# Mutating a helical minibinder against a Burkholderiales inclusion body protein

The target was an inclusion body protein from Burkholderiales, possibly a single domain of it: MPNSEIIKILVVIDAERILRDHTPNGSQPVPLKNAGKGYAYLLTEWSDTDQYQGTTTFKSGWVNEQDQEEGGYSLNVRAKAGDIVQWRAVSLTSPFQYRCYLKGLEYGSWSNITAPQSKTKPLAYTVATPGAPPSGGMTIVPANDYWWESTVQNSNRQPYNLLYTIVDNNGSNRGIFSHDPYIT

The starting binder was a 91-residue helical miniprotein: SGVFKIVLYILKRIFFRNGGDGDPPEIIQAKALTASIILNFFMDDPDSPDAKMAKKIQDKINKAVKNMKALRAVFKELDVDVEEFNKEMNS

Modelled complex:
Amino acid sequence: MPNSEIIKILVVIDAERILRDHTPNGSQPVPLKNAGKGYAYLLTEWSDTDQYQGTTTFKSGWVNEQDQEEGGYSLNVRAKAGDIVQWRAVSLTSPFQYRCYLKGLEYGSWSNITAPQSKTKPLAYTVATPGAPPSGGMTIVPANDYWWESTVQNSNRQPYNLLYTIVDNNGSNRGIFSHDPYIT
Amino acid sequence: SGVFKIVLYILKRIFFRNGGDGDPPEIIQAKALTASIILNFFMDDPDSPDAKMAKKIQDKINKAVKNMKALRAVFKELDVDVEEFNKEMNS
Repeated sequence: MPNSEIIKILVVIDAERILRDHTPNGSQPVPLKNAGKGYAYLLTEWSDTDQYQGTTTFKSGWVNEQDQEEGGYSLNVRAKAGDIVQWRAVSLTSPFQYRCYLKGLEYGSWSNITAPQSKTKPLAYTVATPGAPPSGGMTIVPANDYWWESTVQNSNRQPYNLLYTIVDNNGSNRGIFSHDPYIT
Repeated sequence: SGVFKIVLYILKRIFFRNGGDGDPPEIIQAKALTASIILNFFMDDPDSPDAKMAKKIQDKINKAVKNMKALRAVFKELDVDVEEFNKEMNS
């Protein structure tokens, strides 16, 4: 399709709250309580995200939940055949305590998008330097951009679960959690 | 309404969890790293309105990482900045 677009979704999770409120079950994903409200926030880059209106039957579309204090724990993006959707995750807790990444996306069949596949590339972040001299200091921190990517095959709704892994700063797995973005 | 209202809510959660008062500078800077990861999501096209707003948020936070009192003042300013941004984008 001409003019294919890249639709980026950032999932921000509250890893500390998830671990506080949930009991991990080894390698088995534990569903987030409250359908993810208060634990996960889905963001999209579009400057026109406010053009979508909530409906009871989304096939594609972005929905921001109206609870301003909790934000958008569900999202249904508006996409057309040939568009690329990308999912990234980050924890809103300090990276020195807990980190998260998308373990994957899960559903019984991928009818409306290609099966999501993981991708990575080098990335750098600019951050304030600890203990910097009186003038503000900035440091570039190298990292990897890590996302899951799929190509949209049609505009029909594709249900899916997001799977998150939370690790501590020693590299230990603290649990696997699942989230069905609330789309109604 | 606007995605940056949600972004500010998340950033306030990052910096002011458990009150935030008394955080040492290295913890404040670790929180700033998390904020930068989130804001950088919006910066692929530096000329886009979203990238400009995200950059403004990042710059104001980075100037204020000295202590939580400075950050609280910055977030009051940012609430206004995001409301003005939303008005411009919807007009």

The site combined nonpolar strand residues of the target (L10, V12, L43, V90), the loop from L92 to F96, and a stretch from Y125 to P130. Charged residues, including target K8, D14 and E16, bordered it. Binder helices 1 and 2 made most of the starting contacts, with helix 3 touching target W46 and M138.

Every structure and binding effect here was computed, and none was measured. Each step mutated the parent, meaning the best binder up to that point.

## Helix 2 and the neighboring loop

In step 1, A30Y and F41L were introduced together and severely impaired predicted binding. In the parent, A30 lay against target F96, while F41, on the same helix, covered target K8, I9, L10 and T44 and hydrogen-bonded to K8 through its backbone. The variant could not be placed reliably on the target. Tyrosine may have crowded one spot or leucine underfilled the other, but the effects could not be separated.

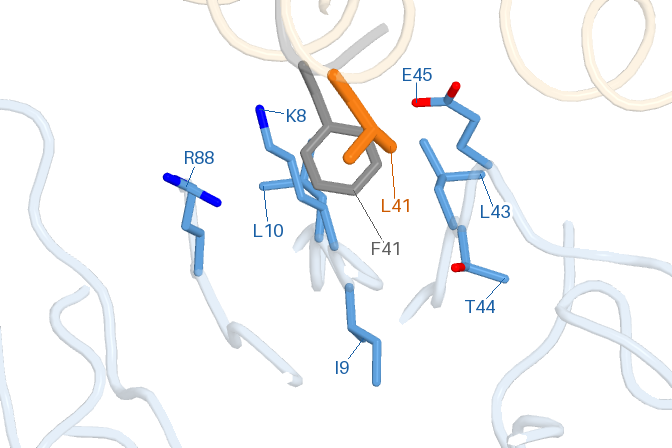
F41L near target K8, I9, L10 and T44, with the old side chain gray, the new one orange and target residues blue. The close-ups each come from a single predicted structure, whose polar contacts are dashed; a bond that most other predictions lack is treated as absent in the text.

In step 2, F42K, D50Y and V65F seemed unfavorable to modelled binding. F42 had rested on target L43 and E45, whereas lysine touched W46 and hydrogen-bonded to the T44 backbone. Y50 kept the aspartate's contact with target W46, and F65 found no lasting partner. Binder I38 also lost target L10 and V90, and F41 lost its hydrogen bond, suggesting that the end of helix 2 sat less snugly.

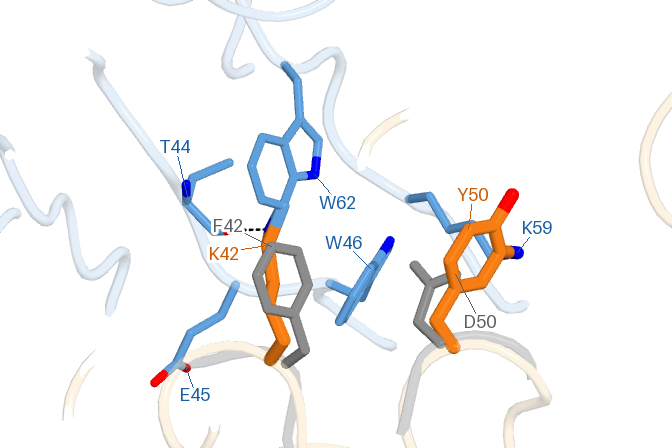
F42K and D50Y near target T44, E45 and W46, with the old binder laid onto the new pose.

Step 3 evaluated I37K, which neither helped nor hurt predicted binding. Like the isoleucine, the lysine lay against target V90 and Y125. Its long hydrocarbon stem probably supplied similar packing while the charged tip reached water. The parent was kept.

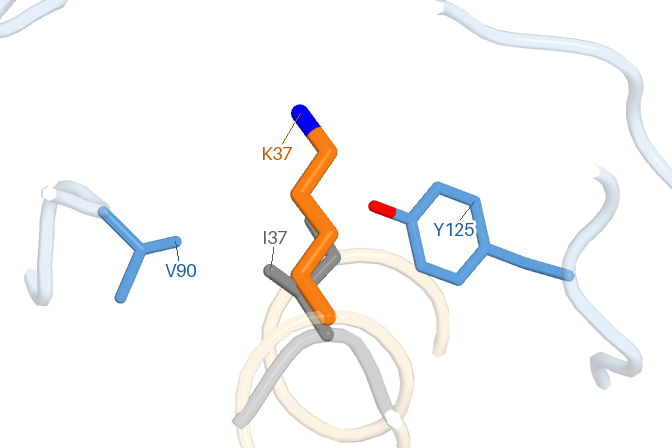
I37K beside target V90 and Y125.

Introducing R17A and F42H in step 4 weakened computed binding. Binder R17, in the loop after helix 1, had formed salt bridges with target D14 and E16, which alanine could not replace. H42 lost the phenylalanine's hold on target L43 and E45, and the F41 hydrogen bond disappeared again. New contacts, including a hydrogen bond from binder N18 to target E16, evidently did not compensate. Either mutation could have caused the decline.

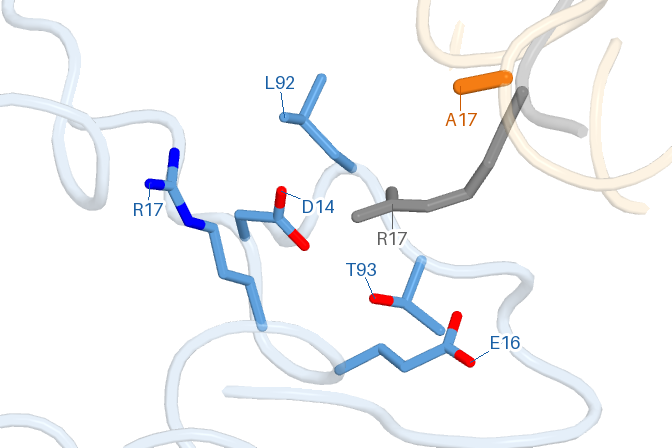
R17A in the binder, near target D14, E16 and T93.

## Helix 3 and the surface around target M138

The step 5 pair, N62F and K66I, appeared favorable to predicted binding. N62 had touched only target M138, but phenylalanine also reached V127 and A128. In the loop after helix 3, K66 had no stable partner, whereas isoleucine met target P130. Both mutations put nonpolar side chains against nonpolar surface, which plausibly outweighed the lost contact between binder I38 and target V90. Both were carried into the new parent.

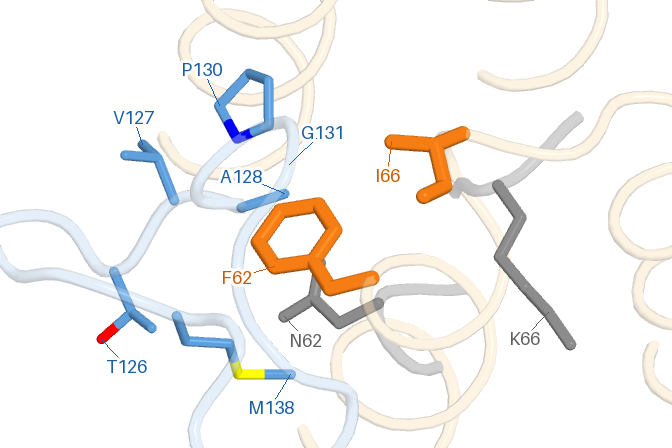
N62F and K66I beside target V127, A128, P130 and M138.

Step 6 tested D59I, which hurt modelled binding. Aspartate and isoleucine alike only grazed target M138, so this helix 3 position gained little from becoming hydrophobic. Some contacts appeared elsewhere, including binder Q58 with target T126, and the contact changes did not explain the decline.

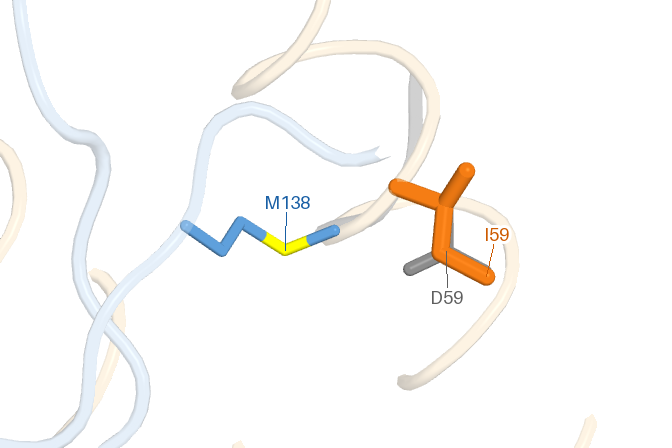
D59I near target M138.

When introduced in step 7, A30P, I38V and F62W sharply impaired predicted binding. The parent had A30 against target P95 and F96, I38 against L10 and V12, and F62 against V127, A128 and M138. No dependable binding arrangement emerged for the variant. Proline can disrupt a helix, valine shortens a packing side chain, and tryptophan needs extra room, so each was a possible cause.

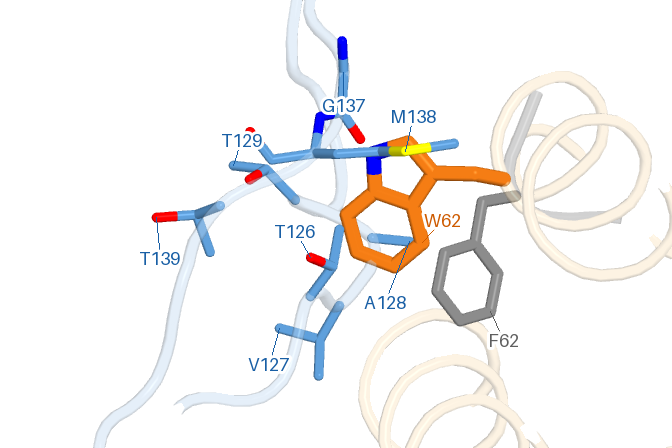
F62W near target V127, A128 and M138, with the variant laid onto the earlier design's pose.

## Around target L43, T44 and W46

In step 8, V3F, I37L and D50M seemed strongly unfavorable to computed binding. At the start of helix 1, V3 had touched target L43 and W62, and phenylalanine exchanged W62 for T44. L37 kept target V90 and Y125. M50 relieved a like-charge approach to target E45 but gave up the aspartate's hydrogen bond to the W46 backbone. Binder F41 lost T44 and its hydrogen bond to K8, shifting toward target R88. The new ring at position 3 may have displaced it, though that mutation was never isolated.

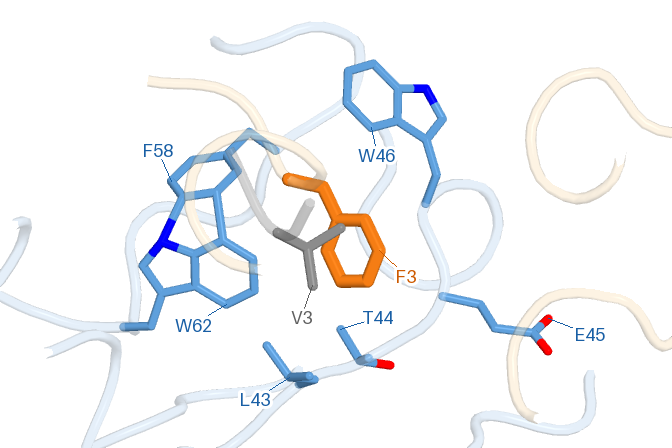
V3F among target L43, T44, W46 and W62.

Step 9 evaluated F41M alone, and predicted binding suffered. Methionine kept target K8 and L10 but lost I9, L43, T44 and the backbone hydrogen bond. Binder I10 and F42 also lost contacts. A broad, rigid ring apparently filled this site better than a flexible chain, which would also fit the result with leucine in step 1.

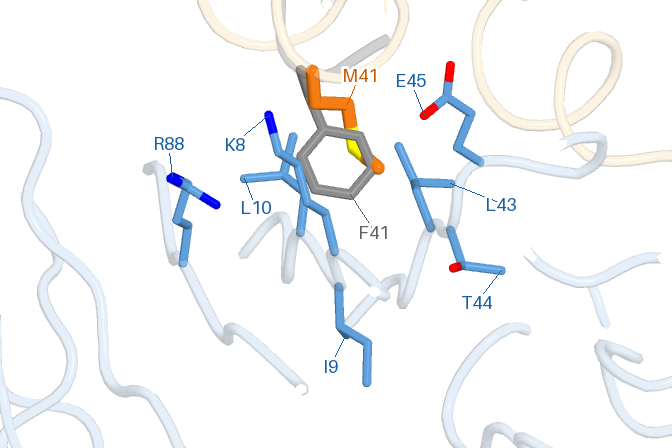
F41M near target K8, I9, L10, L43 and T44.

## The contact faces of helices 2 and 1

Introducing A32T in step 10 improved predicted binding. Alanine had touched only target A128. Threonine added V127 and a hydrogen bond to the A128 backbone, while binder Q29 gained target V127 and F62 gained T126. Threonine's methyl and hydroxyl groups probably suited a strand offering both nonpolar side chains and exposed backbone. This variant became the parent.

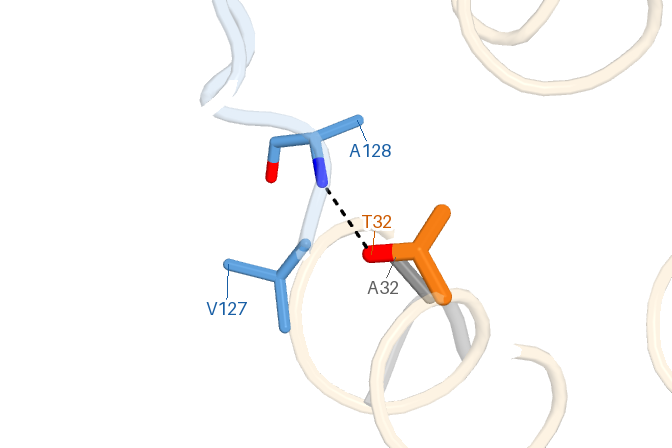
A32T beside target V127 and A128.

In step 11, S36T, one helical turn further along, appeared unfavorable to modelled binding. Threonine preserved the serine's contact with target Y125 and its hydrogen bond to the T126 backbone, and added packing against T126. However, binder F62 lost target A128. The extra methyl may have nudged an already close fit, although the contacts offered only a partial explanation.

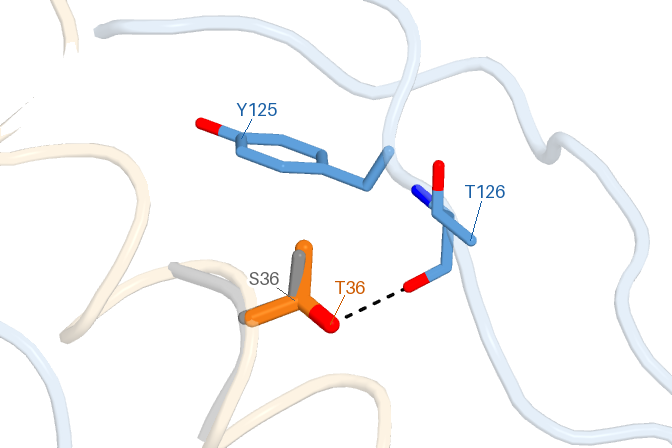
S36T beside target Y125 and T126.

Step 12 tested I38Q, which badly hurt computed binding. Glutamine still reached target L10 and V12, but these hydrocarbon side chains offered its amide no hydrogen-bonding partner, and burying it was probably costly. Binder R17, K31 and L33 also lost their contacts with target T93, F96 and P95, respectively. Touching the same neighbors evidently did not make a residue equivalent.

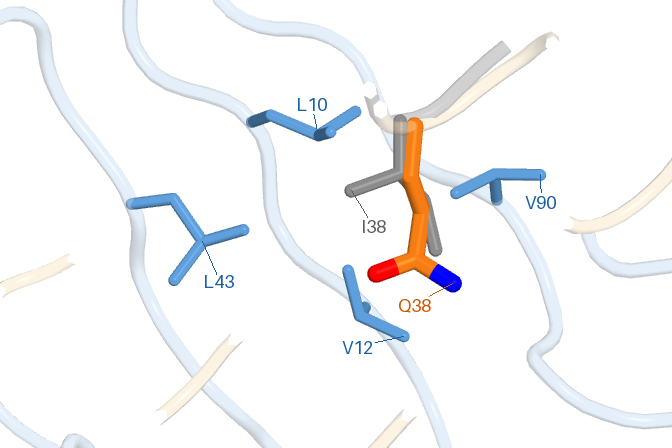
I38Q near target L10, V12, L43 and V90.

When F62E was introduced in step 13, predicted binding weakened. The helix 3 phenylalanine had spanned target T126, V127, A128 and M138, while glutamate retained only M138. Like the original asparagine, it seemed too small and polar to cover the patch. This supported a role for F62 in step 5 without settling what I66 had contributed.

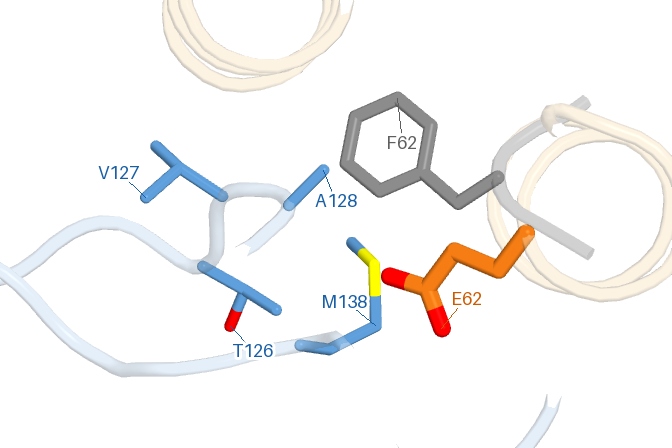
F62E near target T126, V127, A128 and M138.

The step 14 pair, L33Y and S36Y, seemed highly unfavorable to predicted binding. Y33 kept the leucine's target partners, P95, Y125 and V127. Y36 lay against Y125 and T126 but lacked the serine's hydrogen bond to the target backbone. Nearby, binder K31, T32 and N40 each lost a contact, suggesting that the large rings held helix 2 away from the surface.

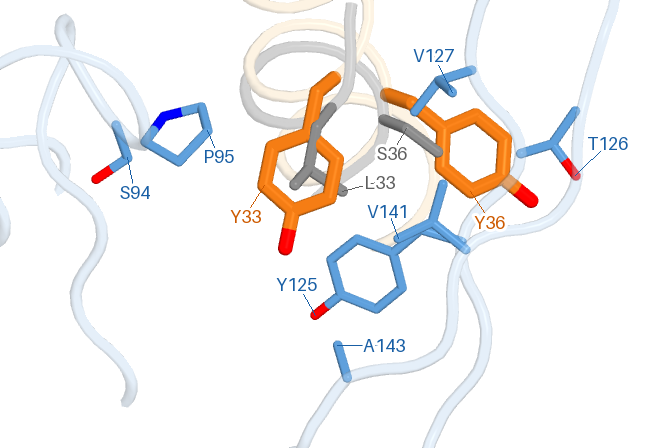
L33Y and S36Y near target P95, Y125, T126 and V127.

Step 15 evaluated I10A, I28R and L33I, which greatly hurt modelled binding. On helix 1, I10 had nestled among target V12, Y41, L43 and L92, whereas alanine merely brushed L92. R28 lost the isoleucine's contact with target P130, and I33 kept V127 but lost P95 and Y125. Every mutation removed nonpolar packing, so the loss could not be assigned to any one.

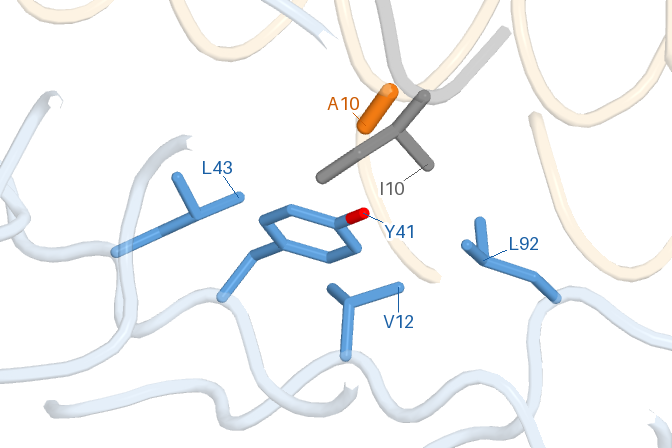
I10A among target V12, Y41, L43 and L92.

## The binder's N-terminus and helix 4

Introducing I6R, V74S and V80E in step 16 improved computed binding. I6 had touched target L43 and V63. Arginine kept L43, reached W62, Q68 and G72, and hydrogen-bonded to the Q68 backbone. Its long stem and polar tip probably suited this boundary between nonpolar surface and an acidic loop. Binder Q29 also gained a hydrogen bond to target T129, while F42 lost L43. Positions 74 and 80, on helix 4, had no sustained target contact before or after, making R6 the likeliest contributor, though it was not tested alone. All three were carried forward.

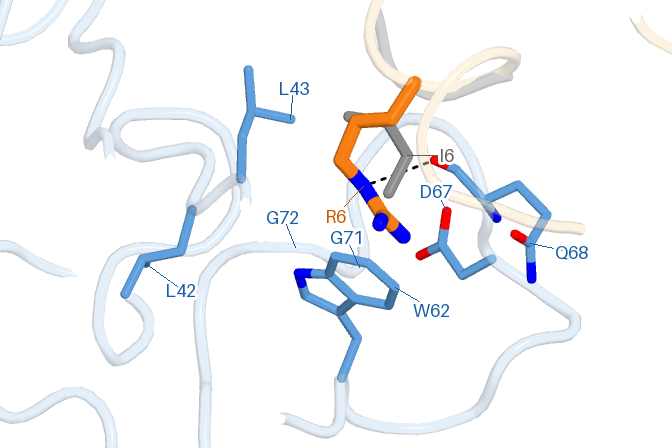
I6R near target L43, W62, Q68 and G72.

In step 17, G2K, N40S and N90D appeared unfavorable to predicted binding. K2, like the glycine, only skimmed target Q68. S40 kept the asparagine's contact with target Y125, and D90 lost a faint contact with W46. Binder F42 even regained target L43. These small changes did not account for the result, and the parent was retained.

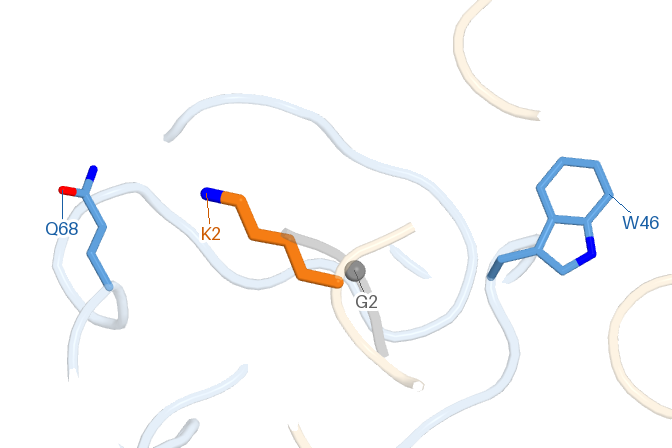
G2K near target W46 and Q68.

## The resulting binder and the target's preferences

The best design came from step 16 and carried I6R, A32T, N62F, K66I, V74S and V80E: SGVFKRVLYILKRIFFRNGGDGDPPEIIQAKTLTASIILNFFMDDPDSPDAKMAKKIQDKIFKAVINMKALRASFKELDEDVEEFNKEMNS

It was predicted to bind far better than the starting binder, with a confidently modelled interface.

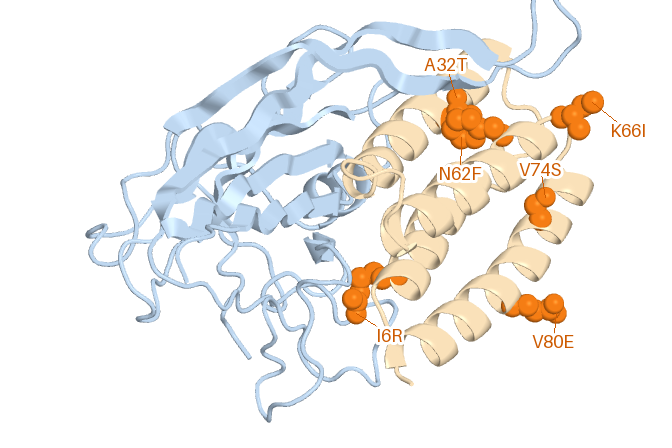
The whole final complex, with the target pale blue, the binder pale orange and side chains that differ from the start as orange spheres.

The predictions favored a well-filled nonpolar center. The clearest evidence was for phenylalanine at binder position 41 over target K8 to L10, isoleucine at 38 against L10 and V12, and phenylalanine at 62 across T126 to A128 and M138. Keeping binder I10, L33 and F42 also looked sensible, although they were only mutated alongside other positions. Position 37 tolerated lysine in place of isoleucine.

Around that center, the models favored polar side chains sized to reach the target's backbone: threonine at 32 for A128, serine at 36 for T126 and, less certainly, arginine at 6 for Q68. Binder R13 and R17 complemented the acidic edge at target D14 and E16, though neither was tested alone.

The predictions argued against a polar residue at 38, an acid at 62, a nonaromatic replacement at 41 and extra bulk at 36, and more tentatively against tyrosine or proline at 30. Added hydrophobicity was not favored at 59, where the side chain hardly reached the target.